# Substitutions in a minibinder against a GFA family protein

The target was a GFA family protein from an unclassified Caballeronia.

Target sequence: MNAMTSLHEGQCACGAVRLAVFARPLQVNLCHCMTCRRIHGAPFGVYAIFERDAVQITGDTVAWQSSETGHRHHCLTCGSPIYLAFDGVPEIEVPTGIFDETGLFPPTYEIWCKNAEPWHDAQGRPRFARGRQN

Starting binder sequence: SYEELRELEKVIKIASKLVARLAAKVEKTGGDPAWVKAYEDNKELLEKYKARYPEVKAEIAAQ

Folding the sequences together gives this model.
Amino acid sequence: MNAMTSLHEGQCACGAVRLAVFARPLQVNLCHCMTCRRIHGAPFGVYAIFERDAVQITGDTVAWQSSETGHRHHCLTCGSPIYLAFDGVPEIEVPTGIFDETGLFPPTYEIWCKNAEPWHDAQGRPRFARGRQN
Amino acid sequence: SYEELRELEKVIKIASKLVARLAAKVEKTGGDPAWVKAYEDNKELLEKYKARYPEVKAEIAAQ
Repeated sequence: MNAMTSLHEGQCACGAVRLAVFARPLQVNLCHCMTCRRIHGAPFGVYAIFERDAVQITGDTVAWQSSETGHRHHCLTCGSPIYLAFDGVPEIEVPTGIFDETGLFPPTYEIWCKNAEPWHDAQGRPRFARGRQN
Repeated sequence: SYEELRELEKVIKIASKLVARLAAKVEKTGGDPAWVKAYEDNKELLEKYKARYPEVKAEIAAQ
């Protein structure tokens, strides 16, 4: 192992895709949008946003265009979501569930809260009905 | 090692660009706390890489 180890590592469910990050996240959000719910089979997704150049990904992914400019990448073998990227944006969003350690990336705000489950407790986090404006 | 030095140069370059972009974002948003935190977190990381760099050079020179 070289002396420049990654800060954090992650992988898909089957291990064929691996991810390493070399910067701290720009932001961490909890997203209630319907696409996040369906992609994860869950009531919401949690994403850590990183500078693109600070993320290394190995292994084969398949991309699906989930919006006009948004592309979701999944493990070719097991289908695990790996990252979301938008055309022309130098950042990527990584589902925090793929990281090898828990507790790394607590969300600091929530988006698309118009779709939040009635039992969900934001615990004082800022809530946005749709996307964050700032 | 020389490999470690090269990797540090790469990550310092990446982190420096990111910190500059975050500084601009903090200014543009009038000091939005979320962007200030992102800036401070990555500035701290950059300073750690910069501090490690001369240590690696000294280790190579001592071989």

Every structure and outcome described here was predicted by a model, and none was measured in an experiment.

## D to L at position 41

The first mutant changed D to L at position 41, in the binder's second helix, where the aspartate had rested against target R24. Judged against the starting design, its predicted hold on the target was far looser.

No reliable bound structure emerged. An acidic side chain suits the positive charge of an arginine, and leucine probably gave up that attraction. The starting design remained the running best.

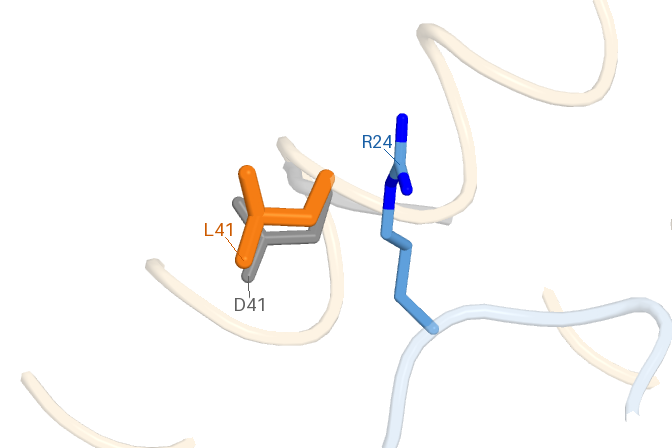
D to L at binder position 41 beside target R24, with the old side chain in gray, the new one in orange and the target residue in blue. Throughout, dashed lines are the polar contacts of just the one model drawn; only those that persist from model to model count as bonds in the text.

## V to L at position 11, W to N at 35 and E to D at 44

This mutant altered both helices. Binder V11 had touched target M4, binder W35 had lain against target L26 and Q27, and binder E44 had formed a salt bridge with target R24. Its affinity was estimated to be lower than that of the running best.

The complex could not be modelled with confidence, and the substitutions were dropped. Trading a broad aromatic ring for a small amide may have cost packing, but the other changes could also have contributed.

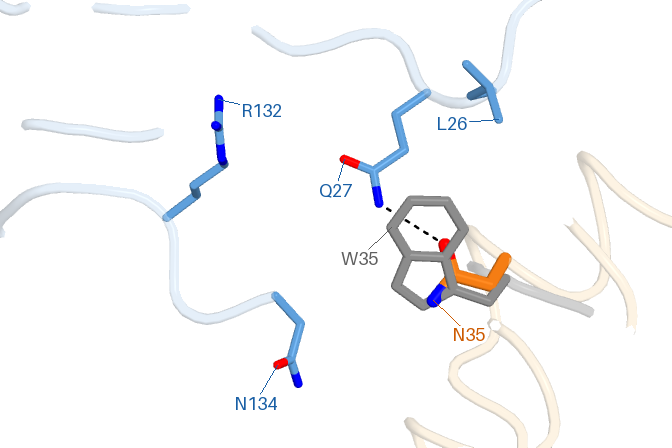
W to N at binder position 35, with target L26, Q27, R132 and N134.

## W to L at position 35

Binder W35, the neighbor of target L26 and Q27, was next changed to L on its own. The prediction marked this mutant as probably a much worse binder.

Its placement on the target was uncertain. Since leucine is also hydrophobic, the result suggested that the size or flat shape of tryptophan mattered here, and binder W35 stayed.

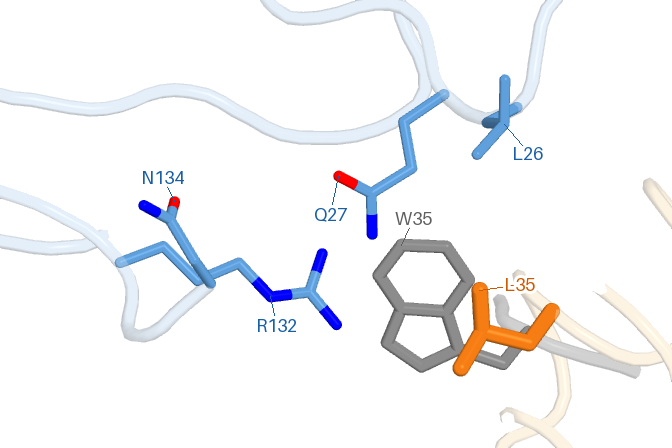
W to L at binder position 35, near target L26, Q27, R132 and N134.

## A to Q at position 34

Early in the second helix, binder A34 had only grazed target L26, Q27 and R132. Changing it to Q was predicted to favor binding.

The glutamine made a hydrogen bond to target T108 and settled against target Y109 and R132. Its length and polar tip probably let it use a surface that alanine could not reach. Elsewhere, binder L18 gained contact with target L26, binder L8 left target M4, and binder Y49 lost its hydrogen bond to the backbone of target F22. This mutant became the running best.

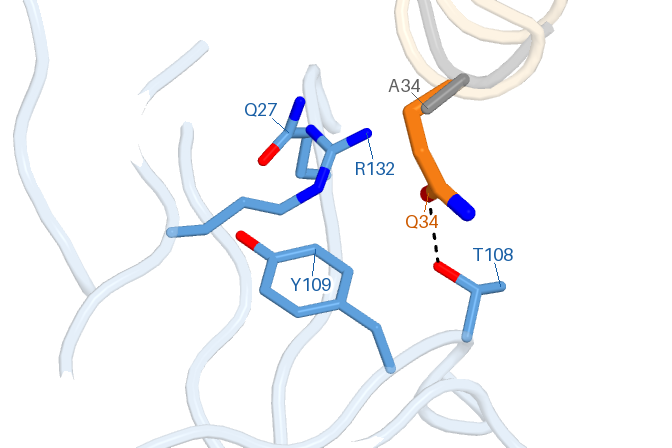
A to Q at binder position 34, with target Q27, T108, Y109 and R132.

## W to M at position 35

In the new running best, binder W35 leaned on target Q27, and this mutant replaced it with M. Its modelled hold on the target was much looser than that of the running best.

Methionine still touched target Q27, while binder K25 gained a salt bridge with target E91 and binder Q34 a hydrogen bond to target R132. These contacts did not explain the decline, though a flexible chain may have been a poor stand-in for a large, rigid ring. The substitution was discarded.

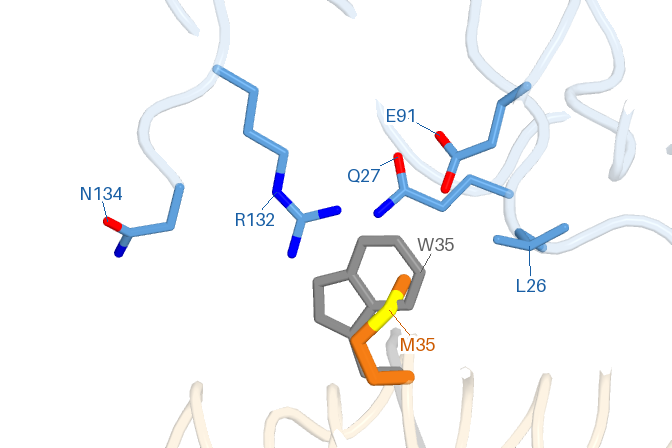
W to M at binder position 35, with target L26, Q27, E91, R132 and N134.

## E to D at position 3

Near the start of the first helix, binder E3, which just brushed target N2, was shortened to D. The estimated affinity was close to that of the running best.

The aspartate made no lasting contact with the target. Keeping the same charge at the fringe of the interface presumably disturbed little, and the running best kept its glutamate.

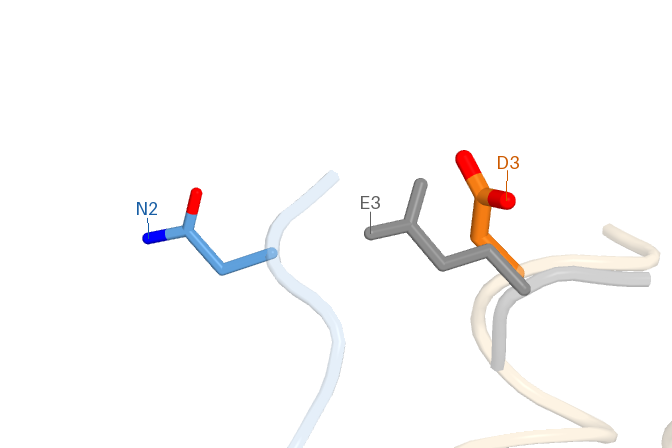
E to D at binder position 3, beside target N2.

## N to D at position 42, L to R at 45 and Y to F at 49

These substitutions ran along the second helix. Binder N42 had lain against target R24 and hydrogen-bonded to its backbone, binder L45 had nestled against target L7 and A23, and binder Y49 had hydrogen-bonded to the backbone of target T5. The mutant was rated as probably a far worse binder.

No dependable complex was predicted, and the set was rejected. Each change had a plausible cost: aspartate lacks asparagine's hydrogen bond donor, arginine brings charge to a nonpolar patch, and phenylalanine lacks tyrosine's hydroxyl.

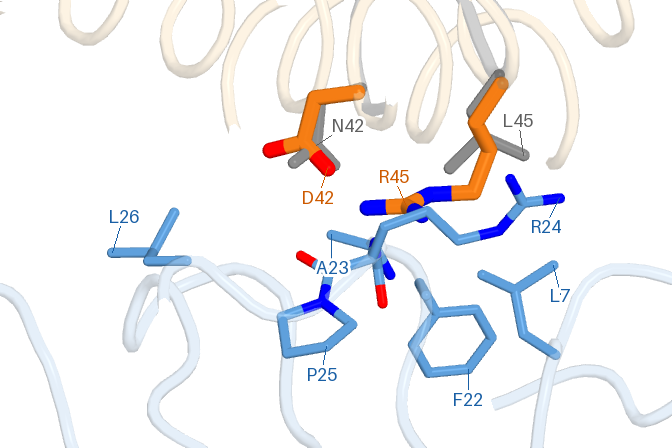
L to R at binder position 45 and N to D at 42, laid onto the earlier design's pose, with target L7, A23 and R24.

## E to R at position 7, L to I at 18 and R to M at 21

In the first helix, binder E7 had touched target N2, binder L18 had met target L26 and E51, and binder R21 had formed salt bridges with target E51 and E91. Together, the substitutions were predicted to strongly disfavor binding.

The mutant had no trustworthy pose and was set aside. Removing a positive charge beside the target's glutamates was one possible cause, inseparable here from the charge reversal at position 7 and the altered branching at 18.

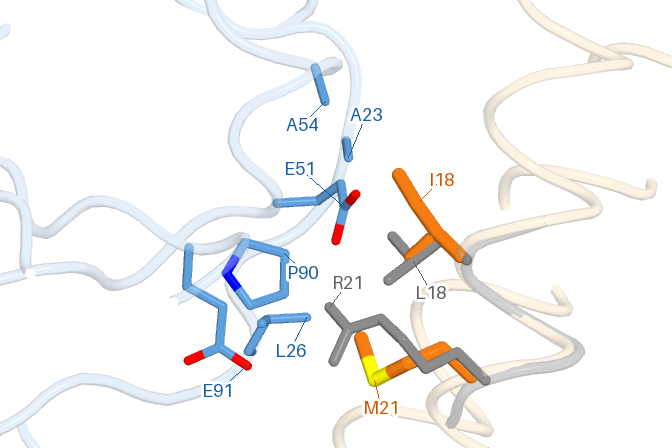
L to I at binder position 18 and R to M at 21, overlaid on the earlier pose, with target L26, E51, P90 and E91.

## V to E at position 11

Binder V11, which sat against target F22 in the running best, was changed to E. By comparison, the mutant's computed hold on the target was far looser.

Its bound arrangement was unresolved. A carboxylate is costly to withdraw from water, so glutamate was probably ill suited to this nonpolar spot. The valine was retained.

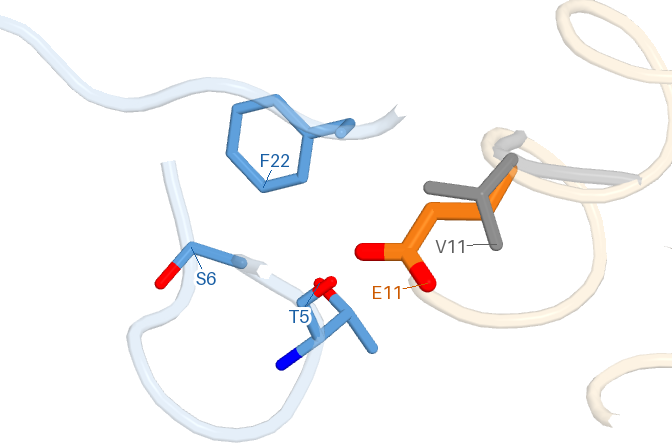
V to E at binder position 11, laid onto the earlier pose, with target T5, S6 and F22.

## E to Y at position 3, E to W at 4 and N to F at 42

Aromatic residues replaced binder E3, which had skimmed target N2, binder E4, which had touched target M4, and binder N42, which had hydrogen-bonded to the backbone of target R24. Affinity was estimated to be far lower than that of the running best.

The model could not place this mutant reliably, and it was dropped. Phenylalanine could not have supplied asparagine's hydrogen bond, although the other new rings may have shared the blame.

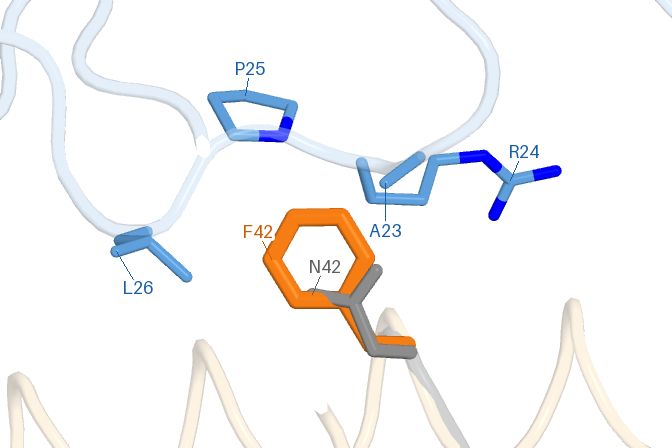
N to F at binder position 42, overlaid on the earlier pose, with target A23, R24, P25 and L26.

## I to M at position 14

Midway along the first helix, binder I14 had rested on target D53 and A54. With M in its place, the prediction was for a better binder.

Methionine kept those contacts and also reached target F22, probably because its longer, unbranched chain could extend to the aromatic ring. Binder Y49 regained its hydrogen bond to the backbone of target F22, while binder K17 lost a salt bridge with target D53. The mutant became the running best, carrying both M14 and Q34.

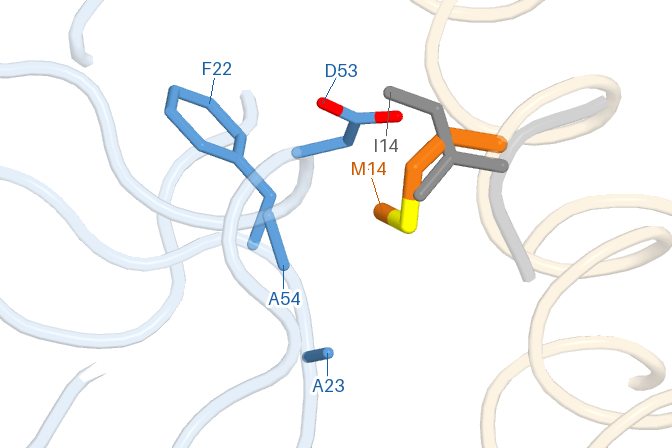
I to M at binder position 14, with target F22, A23, D53 and A54.

## D to Q at position 32, W to L at 35 and L to M at 45

Binder D32, in the loop between the helices, had formed a salt bridge with target R132 and a hydrogen bond to target N134. Binder W35 had touched target Q27, and binder L45 had met target L7, A23 and R24. Replacing them together was predicted to disfavor binding.

Binder Q32 and L35 made no persistent target contacts, and binder M45 kept target L7 and R24 but lost A23. Binder Q34 also slipped off target R132. The cost may have been spread across these sites, and none of the substitutions was kept.

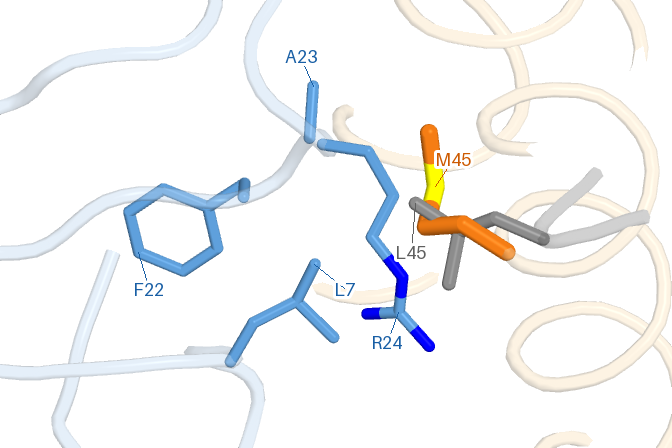
L to M at binder position 45, with target L7, F22, A23 and R24.

## K to R at position 25

Binder K25, late in the first helix, had no stable contact with the target before it was changed to R. Judged against the running best, the predicted hold was neither firmer nor looser.

Arginine formed a salt bridge with target E91. Surface charge pairs compete with water and restrict flexible side chains, which may be why this one added nothing. The lysine stayed.

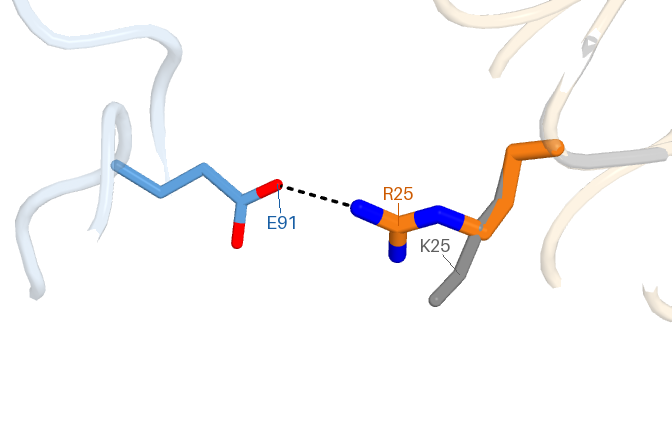
K to R at binder position 25, beside target E91.

## Y to E at position 2, M to I at 14 and Q to E at 34

Binder Y2 had no regular partner on the target, whereas binder M14 had touched target F22, D53 and A54. Binder Q34 had hydrogen-bonded to target T108 and lain against target Y109 and R132. The mutant's estimated affinity fell far below that of the running best.

No convincing complex was obtained, and the running best stood. Returning to isoleucine presumably undid the earlier gain at position 14, and the added negative charges may have cost more.

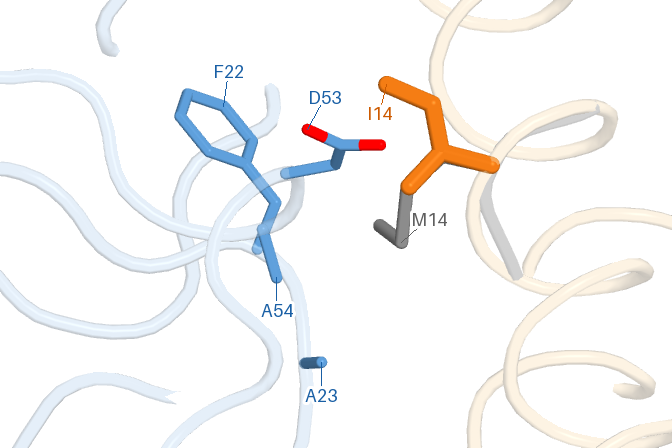
M to I at binder position 14, laid onto the earlier pose, with target F22, A23, D53 and A54.

## R to K at position 21, D to Y at 32 and K to L at 48

Binder R21 had formed salt bridges with target E51 and E91 and touched target P90. Binder D32 had paired with target R132 and N134, and binder K48 had held its positive charge close to that of target R24. This mutant was rated as probably a better binder.

Binder K21 kept only the bridge to target E51, binder Y32 lay against target N134, and binder L48 scarcely reached target R24. That arginine gained a salt bridge with binder E44 and a hydrogen bond from the backbone of binder D41. Binder Q34 exchanged target T108 and R132 for a hydrogen bond to the backbone of target N134, and binder W35 lost contact with target Q27.

Relief of repulsion around target R24 was a plausible reason, but no substitution was tested alone. All three entered the running best.

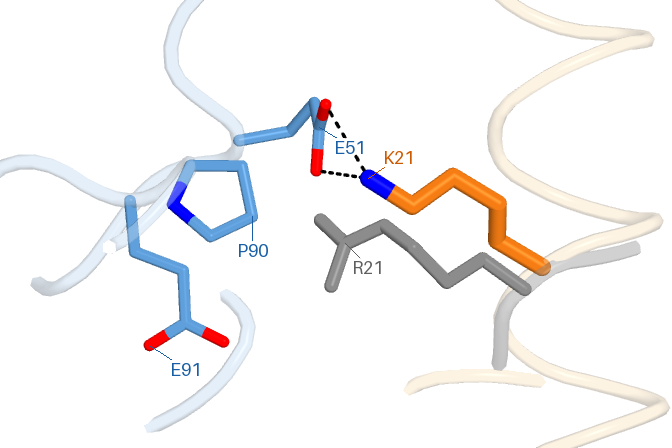
R to K at binder position 21, with target E51, P90 and E91.

## K to G at position 21, N to M at 42 and L to E at 48

Binder K21 had paired with target E51, binder N42 had hydrogen-bonded to the backbone of target R24, and binder L48 had lightly touched the same arginine. The combined substitutions were computed to weigh heavily against binding.

The pose was too uncertain to interpret, and the mutant was rejected. Glycine cannot form a salt bridge and tends to destabilize helices, while methionine lacks asparagine's amide, so either could have contributed.

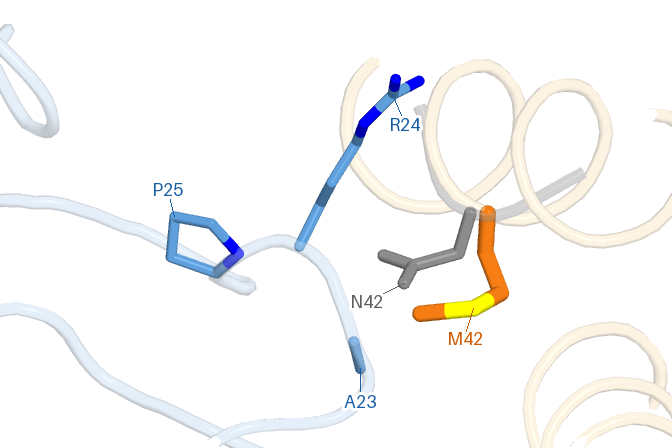
N to M at binder position 42, overlaid on the earlier pose, with target A23, R24 and P25.

## E to Q at position 7, K to W at 10 and N to L at 42

Binder E7 had touched target M1, N2 and T5, hydrogen-bonding to the backbone of the first two. Binder K10 had grazed target M1, and binder N42 had bonded to the backbone of target R24. The mutant's predicted hold was far looser than that of the running best.

It yielded no reliable structure and was not kept. Leucine resembles asparagine in size but cannot make its side-chain hydrogen bonds, a possible cause alongside the changes near the target's N-terminus.

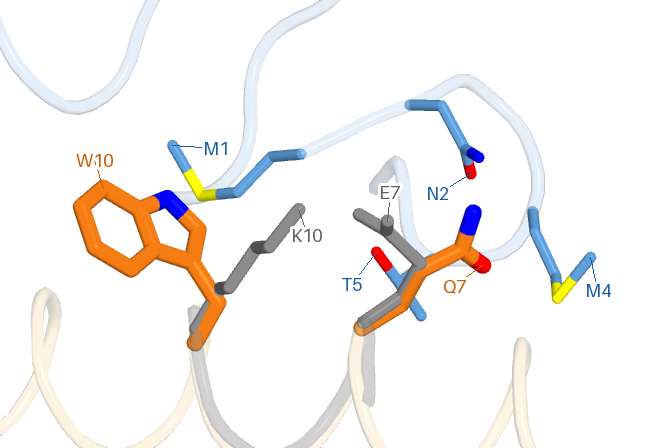
E to Q at binder position 7 and K to W at 10, laid onto the earlier pose, with target M1, N2, M4 and T5.

## The resulting design

Best design overall: SYEELRELEKVIKMASKLVAKLAAKVEKTGGYPQWVKAYEDNKELLELYKARYPEVKAEIAAQ

This design carried I to M at position 14, R to K at 21, D to Y at 32, A to Q at 34 and K to L at 48. It was predicted to bind far better than the start, with a confidently modelled interface.

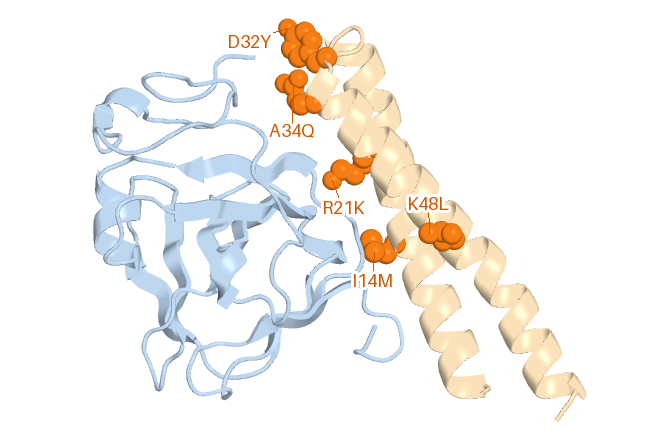
The whole final complex, with the target in pale blue, the binder in pale orange and the side chains that differ from the start as orange spheres.

## What the predictions favored for this target

Around target R24, the predictions favored acidic binder residues at 41 and 44, asparagine at 42 to bond with the target backbone, and leucine at 45 against target L7 and A23. Uncharged L48 belonged to a favorable set with binder K21, facing target E51, and binder Y32, facing target N134.

Longer reach was favored at binder position 14, where methionine extended to target F22, and at 34, where glutamine found hydrogen bond partners. Nonpolar binder V11, L18, L22 and A38 supplied further packing. Tryptophan was preferred at 35 wherever it was tested, although the final contacts did not show why.

The clearest things to avoid were leucine at 41, glutamate at 11 and smaller hydrophobic residues at 35, each of which sharply weakened predicted binding on its own. Every mutant lacking binder N42 or a positive charge at 21 also fared much worse, though always alongside other substitutions.